Scientist: The target is a thioredoxin-like fold protein from Gammaproteobacteria, possibly just one domain of it. The site in question spans strands, helices and loops, mixing hydrophobic and charged side chains.

The target sequence is MAFITMVKKLGRDGQPCAKCRDVEARMRREGLFEQIDRVVVAQEGDLDSEGMRLAQIYQVERAPFFLVADSNGDVQIYTVYFKLLREVLRPAETKRSIPPGPLFNPSLVN

The starting antibody Fv, numbered sequentially along each chain, is VH: EVQLVESGAEVKKPGSSVKVSCMASGGTFSSSAFSWVRQAPGQGLEWMGGIDLLYGRKNYAQKFQGRVTITADASTSTVYMELSSLRSEDTAVYYCARGRPDTQFVGGAYEMDVWGQGTTVTVSS VL: QSALTQPASLSGSPGQSITISCSGSSSNIGALPFVSWYQQHPGKAPKLIIYDVSKRPSGVSDRLSGSKSGTTASLTISGLQAEDEADYYCSSYAIKKGRVFGGGTKLTVL

This is the structural model for those sequences.
């Protein structure tokens, strides 16, 4: 089982980035936000904000991103929501639904 | 400055219920998360559950599942904990606590940086 | 499944350093960086003194420090003073179980 942290970016105006809003709205609409255990803010202009420190540690340049920890303490980084959905949020349903057609290769994190 | 003020001490009979209130002042109530922690006489801290007002979620410790209800009233900035089917071992001090505002655990299990003064509940026949 | 284990009591002399251990498991301290420490004087509410393993809230003395290694967290108090005499509780987030506390350590300053 996994512990899922979502890292959201806030601009200097205090508003979440557009992608952050889109992903959260999608998760809420589909009832998947309940699987998120923790939300952390990356505040633009504050390198000491926890989200900015996590982005530096894991060398992530985009938001939102997700940290998925297992019970062994191993952490997998997800910067592409569809990959998180397929591999973590709905692995059985999404895995069986993925078409074999044209290469649709969502950005992989590592 | 955030402060949490809890309701007064209560004496209850076994089998009854108690509802403890926790009024928050300062800070932003609607984006806060709260937990309830109890401490029986001479014993350690025991997490009972929590509520996350930003994400609208609750979480209860397994030991209290079915007996504890945590609610909130934004119009009065108050969080409540109700414990039903009281037993003598429920005699304890009940604390409310607020989670740190710069990071949120969804469903109420937070680093608790502000604590109420505690409410003593005594269950005796 | 098990709670966090702390020694029931420790003692030290003024000016010494003392370390309080908090032993957990791979599914709490081992997996997640969410260790907190609380100080409680008699008749008082607990006070948060360490969060996120090693961070101090504003107003907490730099004589108090936290760390973890593997599944064990530690609180170190250097330069012991009489006001350090209190009960100390570690706490961690346990995957699937929520927040858990250790049993507490009574620290006596002799």
């Amino acid at each position: 089982m996994a512990f899922i942290t979502m890292v959201k970016k806030l601009g200097r105006d205090g508003q979440p980035c557009a992608k952050c809003r889109d992903v959260e709205a999608r998760m809420r609409r589909e009832g998947l936000f309940e699987q998120i255990d923790r939300v952390v803010v990356a505040q633009e202009g504050d390198l000491d904000s926890e989200g900015m420190r996590l982005a530096q540690i894991y060398q992530v340049e985009r938001a939102p991103f997700f940290l998925v920890a297992d019970s062994n303490g191993d952490v997998q980084i997800y910067t592409v929501y569809f990959k998180l959905l397929r591999e973590v949020l709905r692995p059985a349903e999404t895995k069986r639904s993925i078409p074999p057609g044209p290469l649709f290769n969502p950005s992989l994190v590592n | 400055e955030v402060q949490l003020v809890e309701s007064g001490a209560e004496v209850k009979k076994p089998g009854s219920s108690v509802k403890v209130s926790c009024m928050a002042s300062g800070g932003t109530f609607s984006s806060s998360a709260f937990s309830w922690v109890r401490q029986a006489p001479g014993q350690g801290l025991e997490w009972m559950g929590g509520i996350d007002l930003l994400y609208g979620r609750k979480n209860y410790a397994q030991k209290f599942q079915g007996r504890v209800t945590i609610t909130a009233d934004a119009s009065t900035s108050t969080v409540y904990m109700e414990l039903s089917s009281l037993r003598s071992e429920d005699t304890a001090v009940y604390y409310c606590a607020r989670g740190r505002p710069d990071t949120q655990f969804v469903g109420g299990a937070y680093e608790m940086d502000v604590w109420g003064q505690g409410t003593t509940v005594t269950v005796s026949s | 499944q098990s709670a966090l284990t702390q020694p029931a009591s420790l003692s030290g002399s003024p000016g010494q350093s003392i370390t309080i251990s908090c032993s957990g498991s791979s599914s709490n301290i081992g997996a997640l960086p969410f260790v907190s420490w609380y100080q409680q004087h008699p008749g008082k509410a607990p006070k948060l003194i360490i969060y996120d393993v090693s961070k101090r809230p504003s107003g907490v003395s730099d004589r108090l420090s936290g760390s973890k290694s593997g599944t064990t967290a530690s609180l170190t108090i250097s330069g012991l003073q009489a006001e350090d005499e209190a009960d100390y509780y570690c706490s961690s987030y346990a995957i699937k179980k929520g927040r858990v506390f250790g049993g507490g350590t009574k620290l006596t300053v002799l």

Colleague: All structures and binding effects here are computed, not measured. The starting design, our first parent, has no reliable pose, so its contacts are unknown.

Scientist: Tighter or looser binding after light-chain S27→T/L32→V, both in CDR-L1?

Colleague: Looser, by prediction. Both replacements add branching near the backbone, but without a dependable pose the cause is unclear.

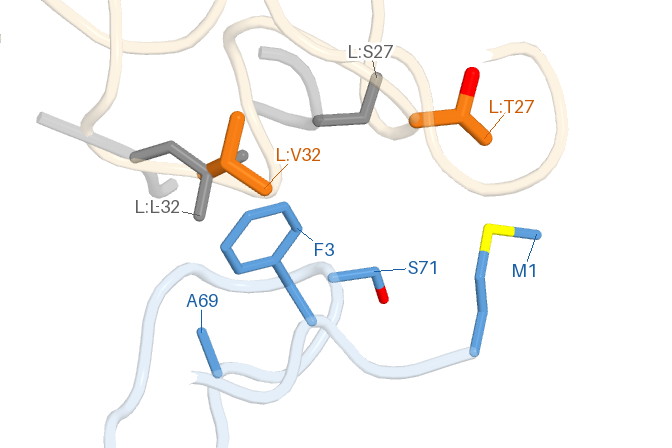
Light-chain S27→T/L32→V with target M1, F3, A69 and S71, showing old side chains in gray, new ones in orange and target residues in blue. Dashes in these pictures mark polar contacts in a single prediction; a bond that most other predictions lack is treated as absent in the text.

Scientist: Does heavy-chain T103→D in CDR-H3, with light-chain Y93→L in CDR-L3, make a weaker binder?

Colleague: Yes, weaker in the model. This candidate gains a charge and loses a ring, and its placement stays uncertain.

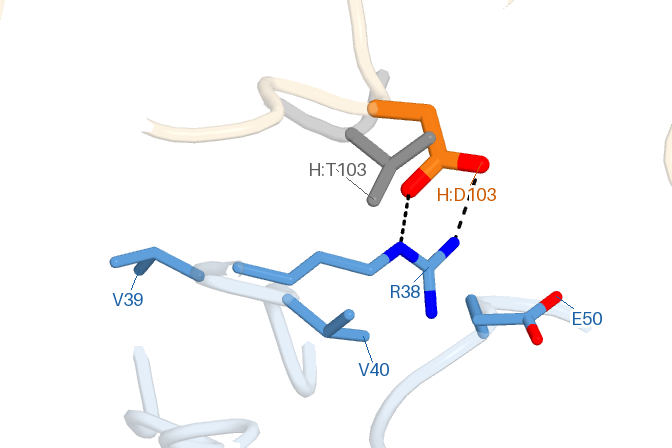
Heavy-chain T103→D with target R38, V39, V40 and E50.

Scientist: Does light-chain L32→F/F34→Y, in CDR-L1, bind more tightly or more loosely than the parent?

Colleague: More loosely, the prediction says. The extra aromatic bulk brings no trustworthy pose.

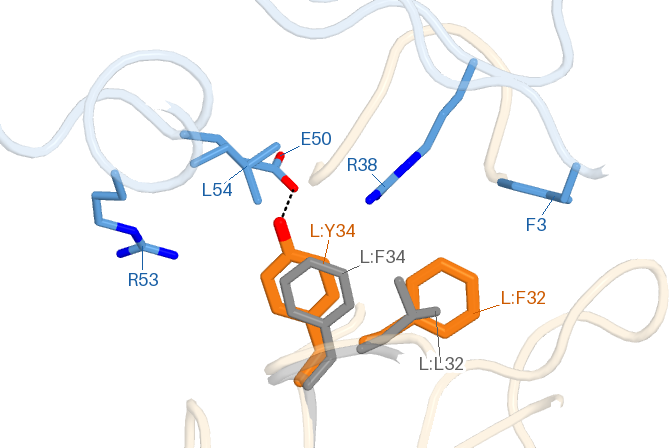
Light-chain L32→F/F34→Y with target F3, R38, E50 and R53, the parent overlaid on the new pose.

Scientist: Does light-chain S27→R/A31→E, putting opposite charges into CDR-L1, retain less affinity?

Colleague: Yes, less is predicted, and neither charge has a partner I can rely on.

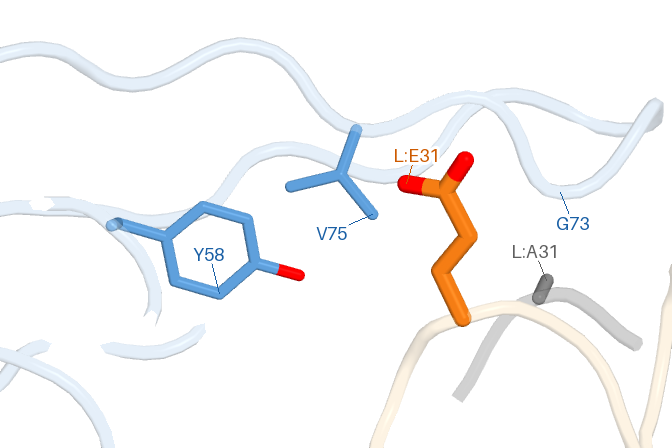
Light-chain S27→R/A31→E, viewed at position 31 with target Y58, G73 and V75.

Scientist: Tighter or looser after heavy-chain Y55→F in CDR-H2, with light-chain A31→E/Y93→K?

Colleague: Looser, as computed. Both candidates carrying light-chain E31 fall behind, but neither isolates it or docks convincingly.

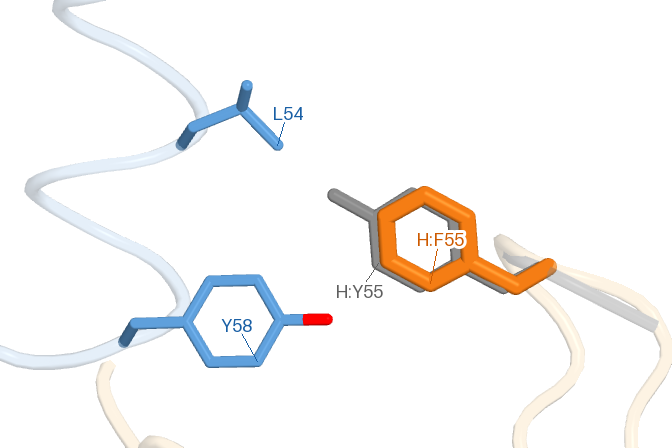
Heavy-chain Y55→F with target L54 and Y58, the parent overlaid on the new pose.

Scientist: Does light-chain F34→L/Y93→F weaken binding?

Colleague: No, predicted binding is about unchanged. Both new side chains rest against target F3, suggesting a hydrophobic patch, but the parent stays.

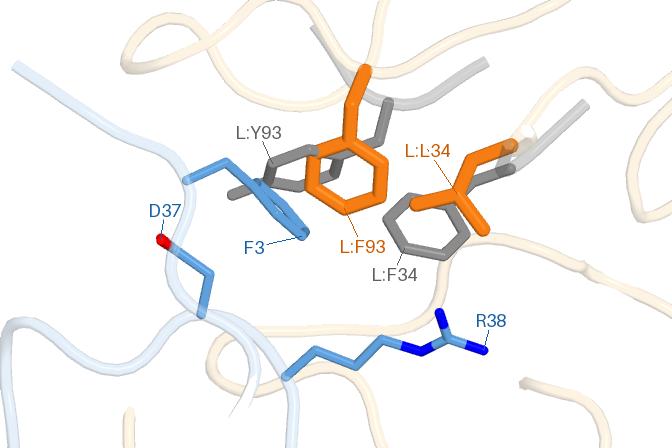
Light-chain F34→L/Y93→F with target F3, D37 and R38.

Scientist: How does heavy-chain F105→V in CDR-H3, with light-chain L32→Y, compare with the parent?

Colleague: It is expected to bind more loosely. One loop loses a ring as another gains one, and no reliable pose tells us which matters.

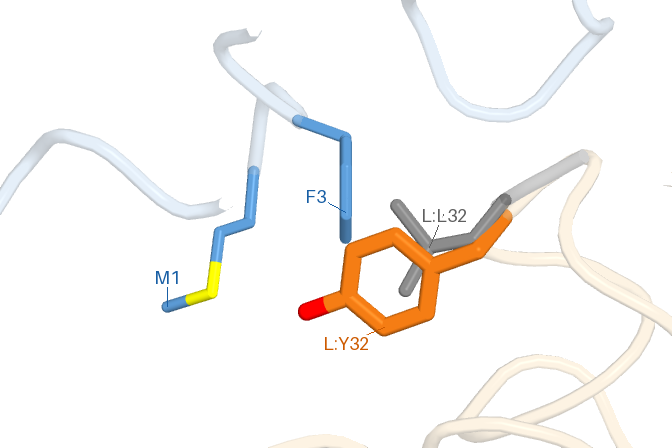
Light-chain L32→Y with target M1 and F3, the parent overlaid on the new pose.

Scientist: Is less affinity retained with light-chain L32→W/F34→E/K55→D, reaching into CDR-L2?

Colleague: Yes, less in the model. The light chain becomes more acidic, but the docking is too uncertain to explain the result.

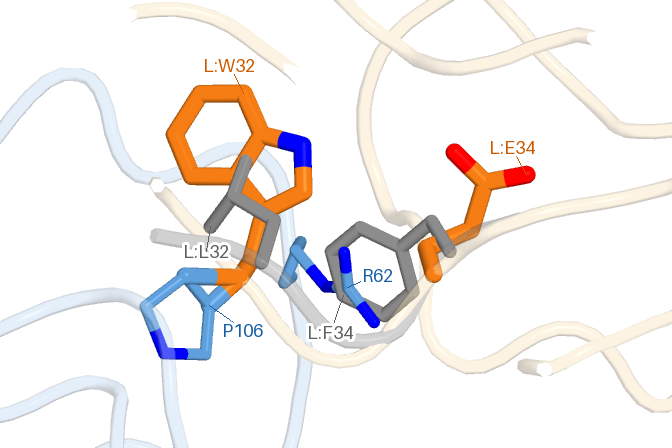
Light-chain L32→W/F34→E with target R62 and P106, the parent overlaid on the new pose.

Scientist: Tighter or looser after heavy-chain P101→S/T103→V, both in CDR-H3?

Colleague: Tighter, by prediction, and this becomes the parent. A credible pose appears, with heavy-chain V103 against target R38 and E50, while heavy-chain S101 makes no lasting contact. Removing proline may free the loop to fit, or valine's packing may help.

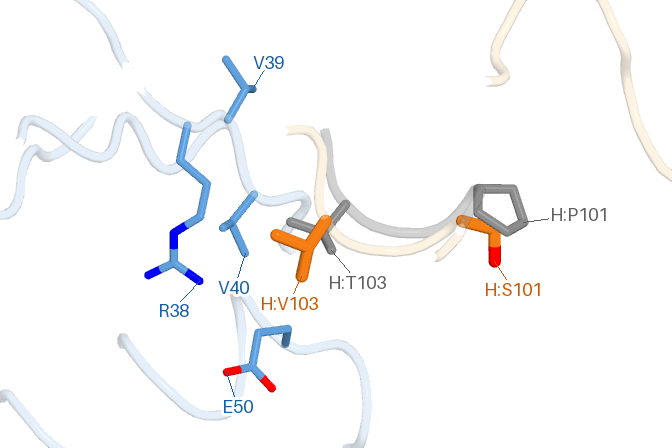
Heavy-chain P101→S/T103→V with target R38, V39, V40 and E50.

Scientist: Take heavy-chain D52→S/Y55→L with light-chain L32→Y. Heavy-chain D52 has no stable contact, heavy-chain Y55 hydrogen-bonds to target K8 and lies against F33 and V39, and light-chain L32 touches target F3. Is this a weaker binder?

Colleague: No, a much stronger one in the model, and the new parent. Heavy-chain L55 keeps target V39 and hydrogen-bonds through its backbone to target R28. Heavy-chain S52 stays out of contact, and light-chain Y32 meets target F3.

Elsewhere, heavy-chain R100 gains a salt bridge to target E50, and heavy-chain V106 settles against target F33 and I36. Packing is lost between heavy-chain R57 and target E34, heavy-chain V103 and target R38, and light-chain A31 and target S71. Perhaps the smaller leucine makes room beside target F33, though no replacement can take sole credit.

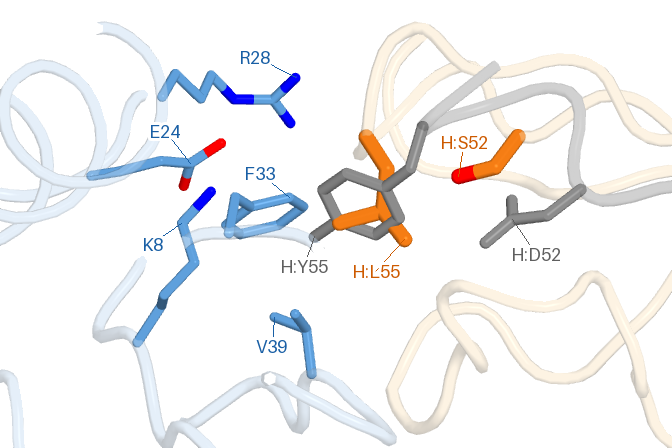
Heavy-chain D52→S/Y55→L with target K8, R28, F33 and V39.

Scientist: In heavy-chain S31→N/V106→L, the CDR-H1 serine only grazes target L10. The CDR-H3 valine touches target F33, I36 and D37, pairing backbones with D37. Does the candidate bind more tightly or more loosely?

Colleague: More tightly, as computed, so both carry forward. Heavy-chain N31 hydrogen-bonds to the backbone of target G14. Heavy-chain L106 keeps valine's contacts and adds target R38. Longer side chains plausibly bridge gaps at both spots.

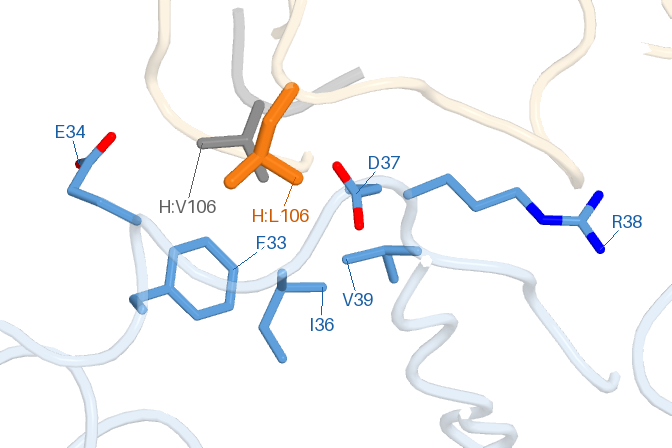
Heavy-chain V106→L with target F33, I36, D37 and R38.

Scientist: Heavy-chain Y110→N with light-chain K97→E replaces two CDR3 residues that have no persistent target contact. Does it retain less affinity?

Colleague: Yes, far less is predicted. Neither new residue holds onto the target, and heavy-chain L106 trades target R38 for E34. That hardly explains so large a drop; the original residues may support the loops' shape.

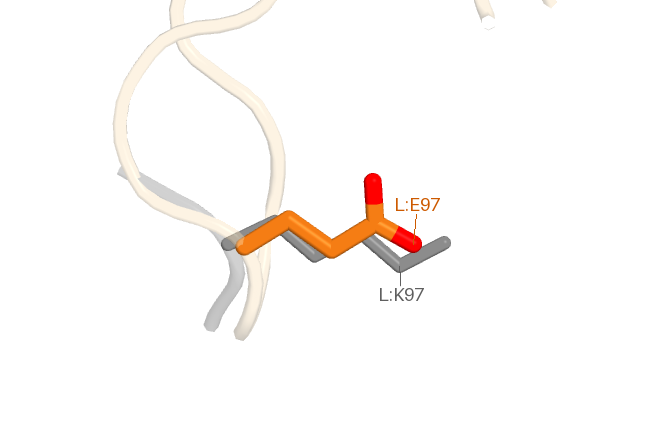
Light-chain K97→E, with no target residue near enough to draw.

Scientist: Consider heavy-chain D102→F with light-chain F34→D. The aspartate pairs backbones with target V41, touches S49 and hydrogen-bonds to the backbone of E50. The phenylalanine lies against target F3 and R38. Tighter or looser?

Colleague: Much looser, by prediction. Heavy-chain F102 keeps the backbone pairing and touches target V41, Q43 and S49, but loses the bond to E50. Light-chain D34 has no stable contact, the pose moves, and heavy-chain R100 loses its salt bridge. Probably a ring cannot replace a hydrogen-bond acceptor, while a small acid covers the hydrophobic patch poorly.

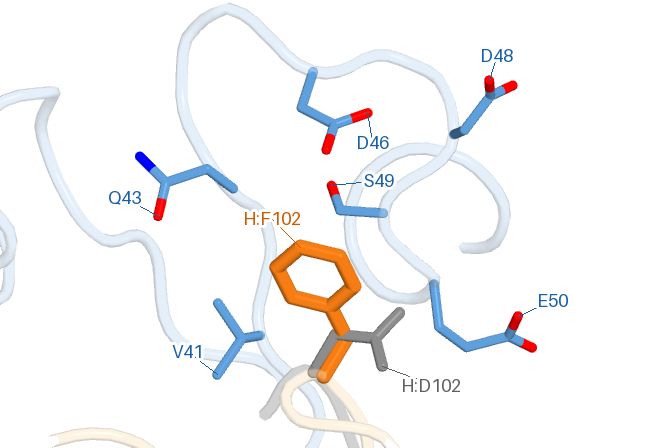
Heavy-chain D102→F with target V41, Q43, S49 and E50.

Scientist: Now heavy-chain V103→I/Q104→R with light-chain Y32→L. The valine touches target V40 and E50, the glutamine pairs backbones with target V39, and the tyrosine rests on target F3. Does this weaken binding?

Colleague: Yes, greatly in the model, and no reliable pose survives. Larger side chains may crowd the paired backbones, or the lost ring may matter.

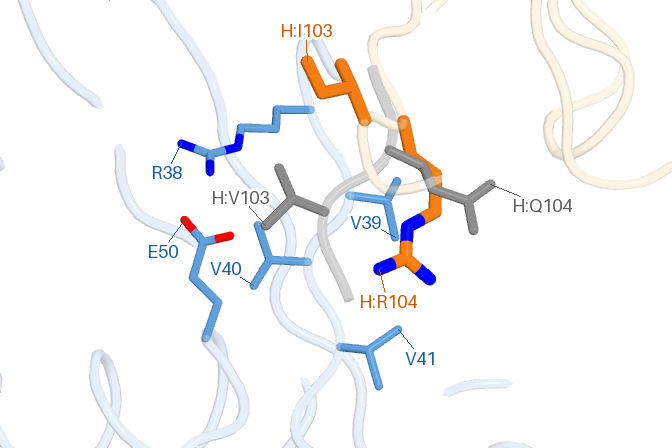
Heavy-chain V103→I/Q104→R with target R38, V39, V40 and V41.

Scientist: Heavy-chain D102→K with light-chain Y93→F alters that aspartate bonded to target V41 and E50, plus a tyrosine on target F3. How does it compare with the parent?

Colleague: It is expected to bind far more loosely, with no dependable pose. Like phenylalanine, lysine cannot accept the backbone hydrogen bond from target E50. Light-chain Y93→F appeared in a neutral candidate earlier, so I suspect the lysine, without proof.

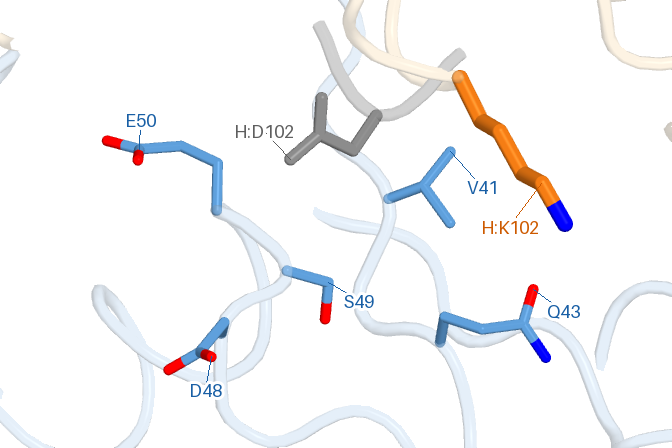
Heavy-chain D102→K with target V41, S49 and E50, overlaid on the parent's pose.

Scientist: In heavy-chain V103→T/G107→N, the valine sits against target V40 and E50, and the glycine just brushes target D37. Does the candidate retain less affinity?

Colleague: No, it is predicted to hold more, and becomes the parent. Heavy-chain T103 only skims target R38, V39, V40 and E50, and heavy-chain N107 has no lasting contact, but heavy-chain D102 now also packs against target E50. The loop may sit better, though these contacts explain little. Restoring threonine suggests valine is not essential there.

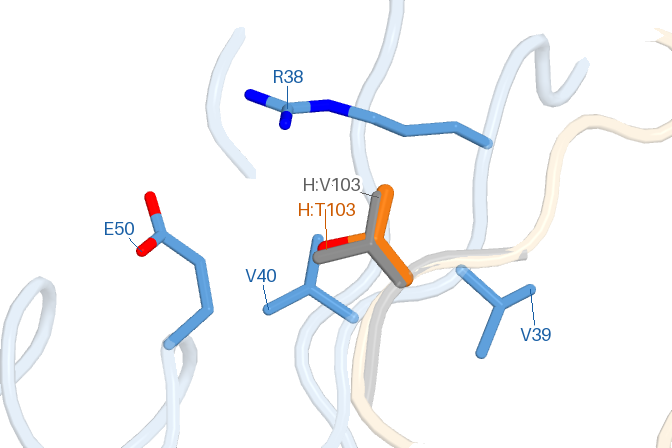
Heavy-chain V103→T with target R38, V39, V40 and E50.

Scientist: Which design is best overall?

Colleague: That last one, with a confident modelled interface and far better predicted binding than the start. It carries heavy-chain S31→N/D52→S/Y55→L/P101→S/V106→L/G107→N and light-chain L32→Y.

Its sequence is VH: EVQLVESGAEVKKPGSSVKVSCMASGGTFSNSAFSWVRQAPGQGLEWMGGISLLLGRKNYAQKFQGRVTITADASTSTVYMELSSLRSEDTAVYYCARGRSDTQFLNGAYEMDVWGQGTTVTVSS VL: QSALTQPASLSGSPGQSITISCSGSSSNIGAYPFVSWYQQHPGKAPKLIIYDVSKRPSGVSDRLSGSKSGTTASLTISGLQAEDEADYYCSSYAIKKGRVFGGGTKLTVL

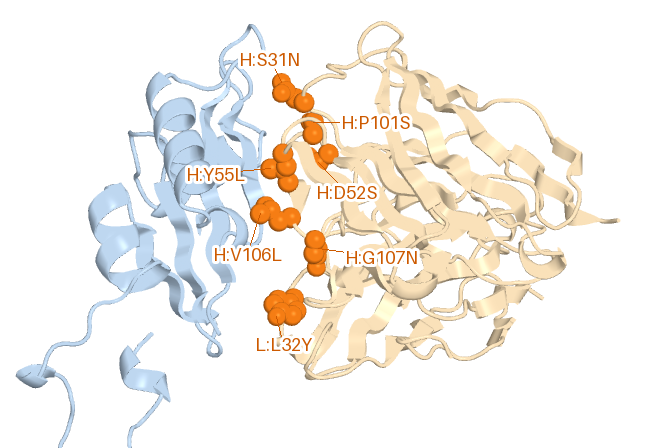
The final complex, with the target pale blue, the binder pale orange and side chains that differ from the start as orange spheres.

Scientist: What does this target want from a binder?

Colleague: The predictions favor a CDR-H3 that runs along the target's strand, with heavy-chain D102, Q104 and L106 pairing backbones with target V41, V39 and D37. That loop suits an aspartate at 102 for the backbone of target E50, a compact residue at 103, and leucine at 106 against target F33 and I36. Aromatic rings at heavy-chain 105 and light-chain 32, 34 and 93 gather around target F3.

Heavy-chain R100 and light-chain K55 form salt bridges with target E50, as heavy-chain R57 does with target E34. Heavy-chain N31 and L55 add hydrogen bonds to target G14 and R28.

With the caveat that replacements come in groups, the predictions argue against proline at heavy-chain 101, bulk or positive charge at heavy-chain 102 to 104, and charges in place of the light-chain rings. They also warn against treating heavy-chain Y110 and light-chain K97 as expendable just because they lack direct contacts.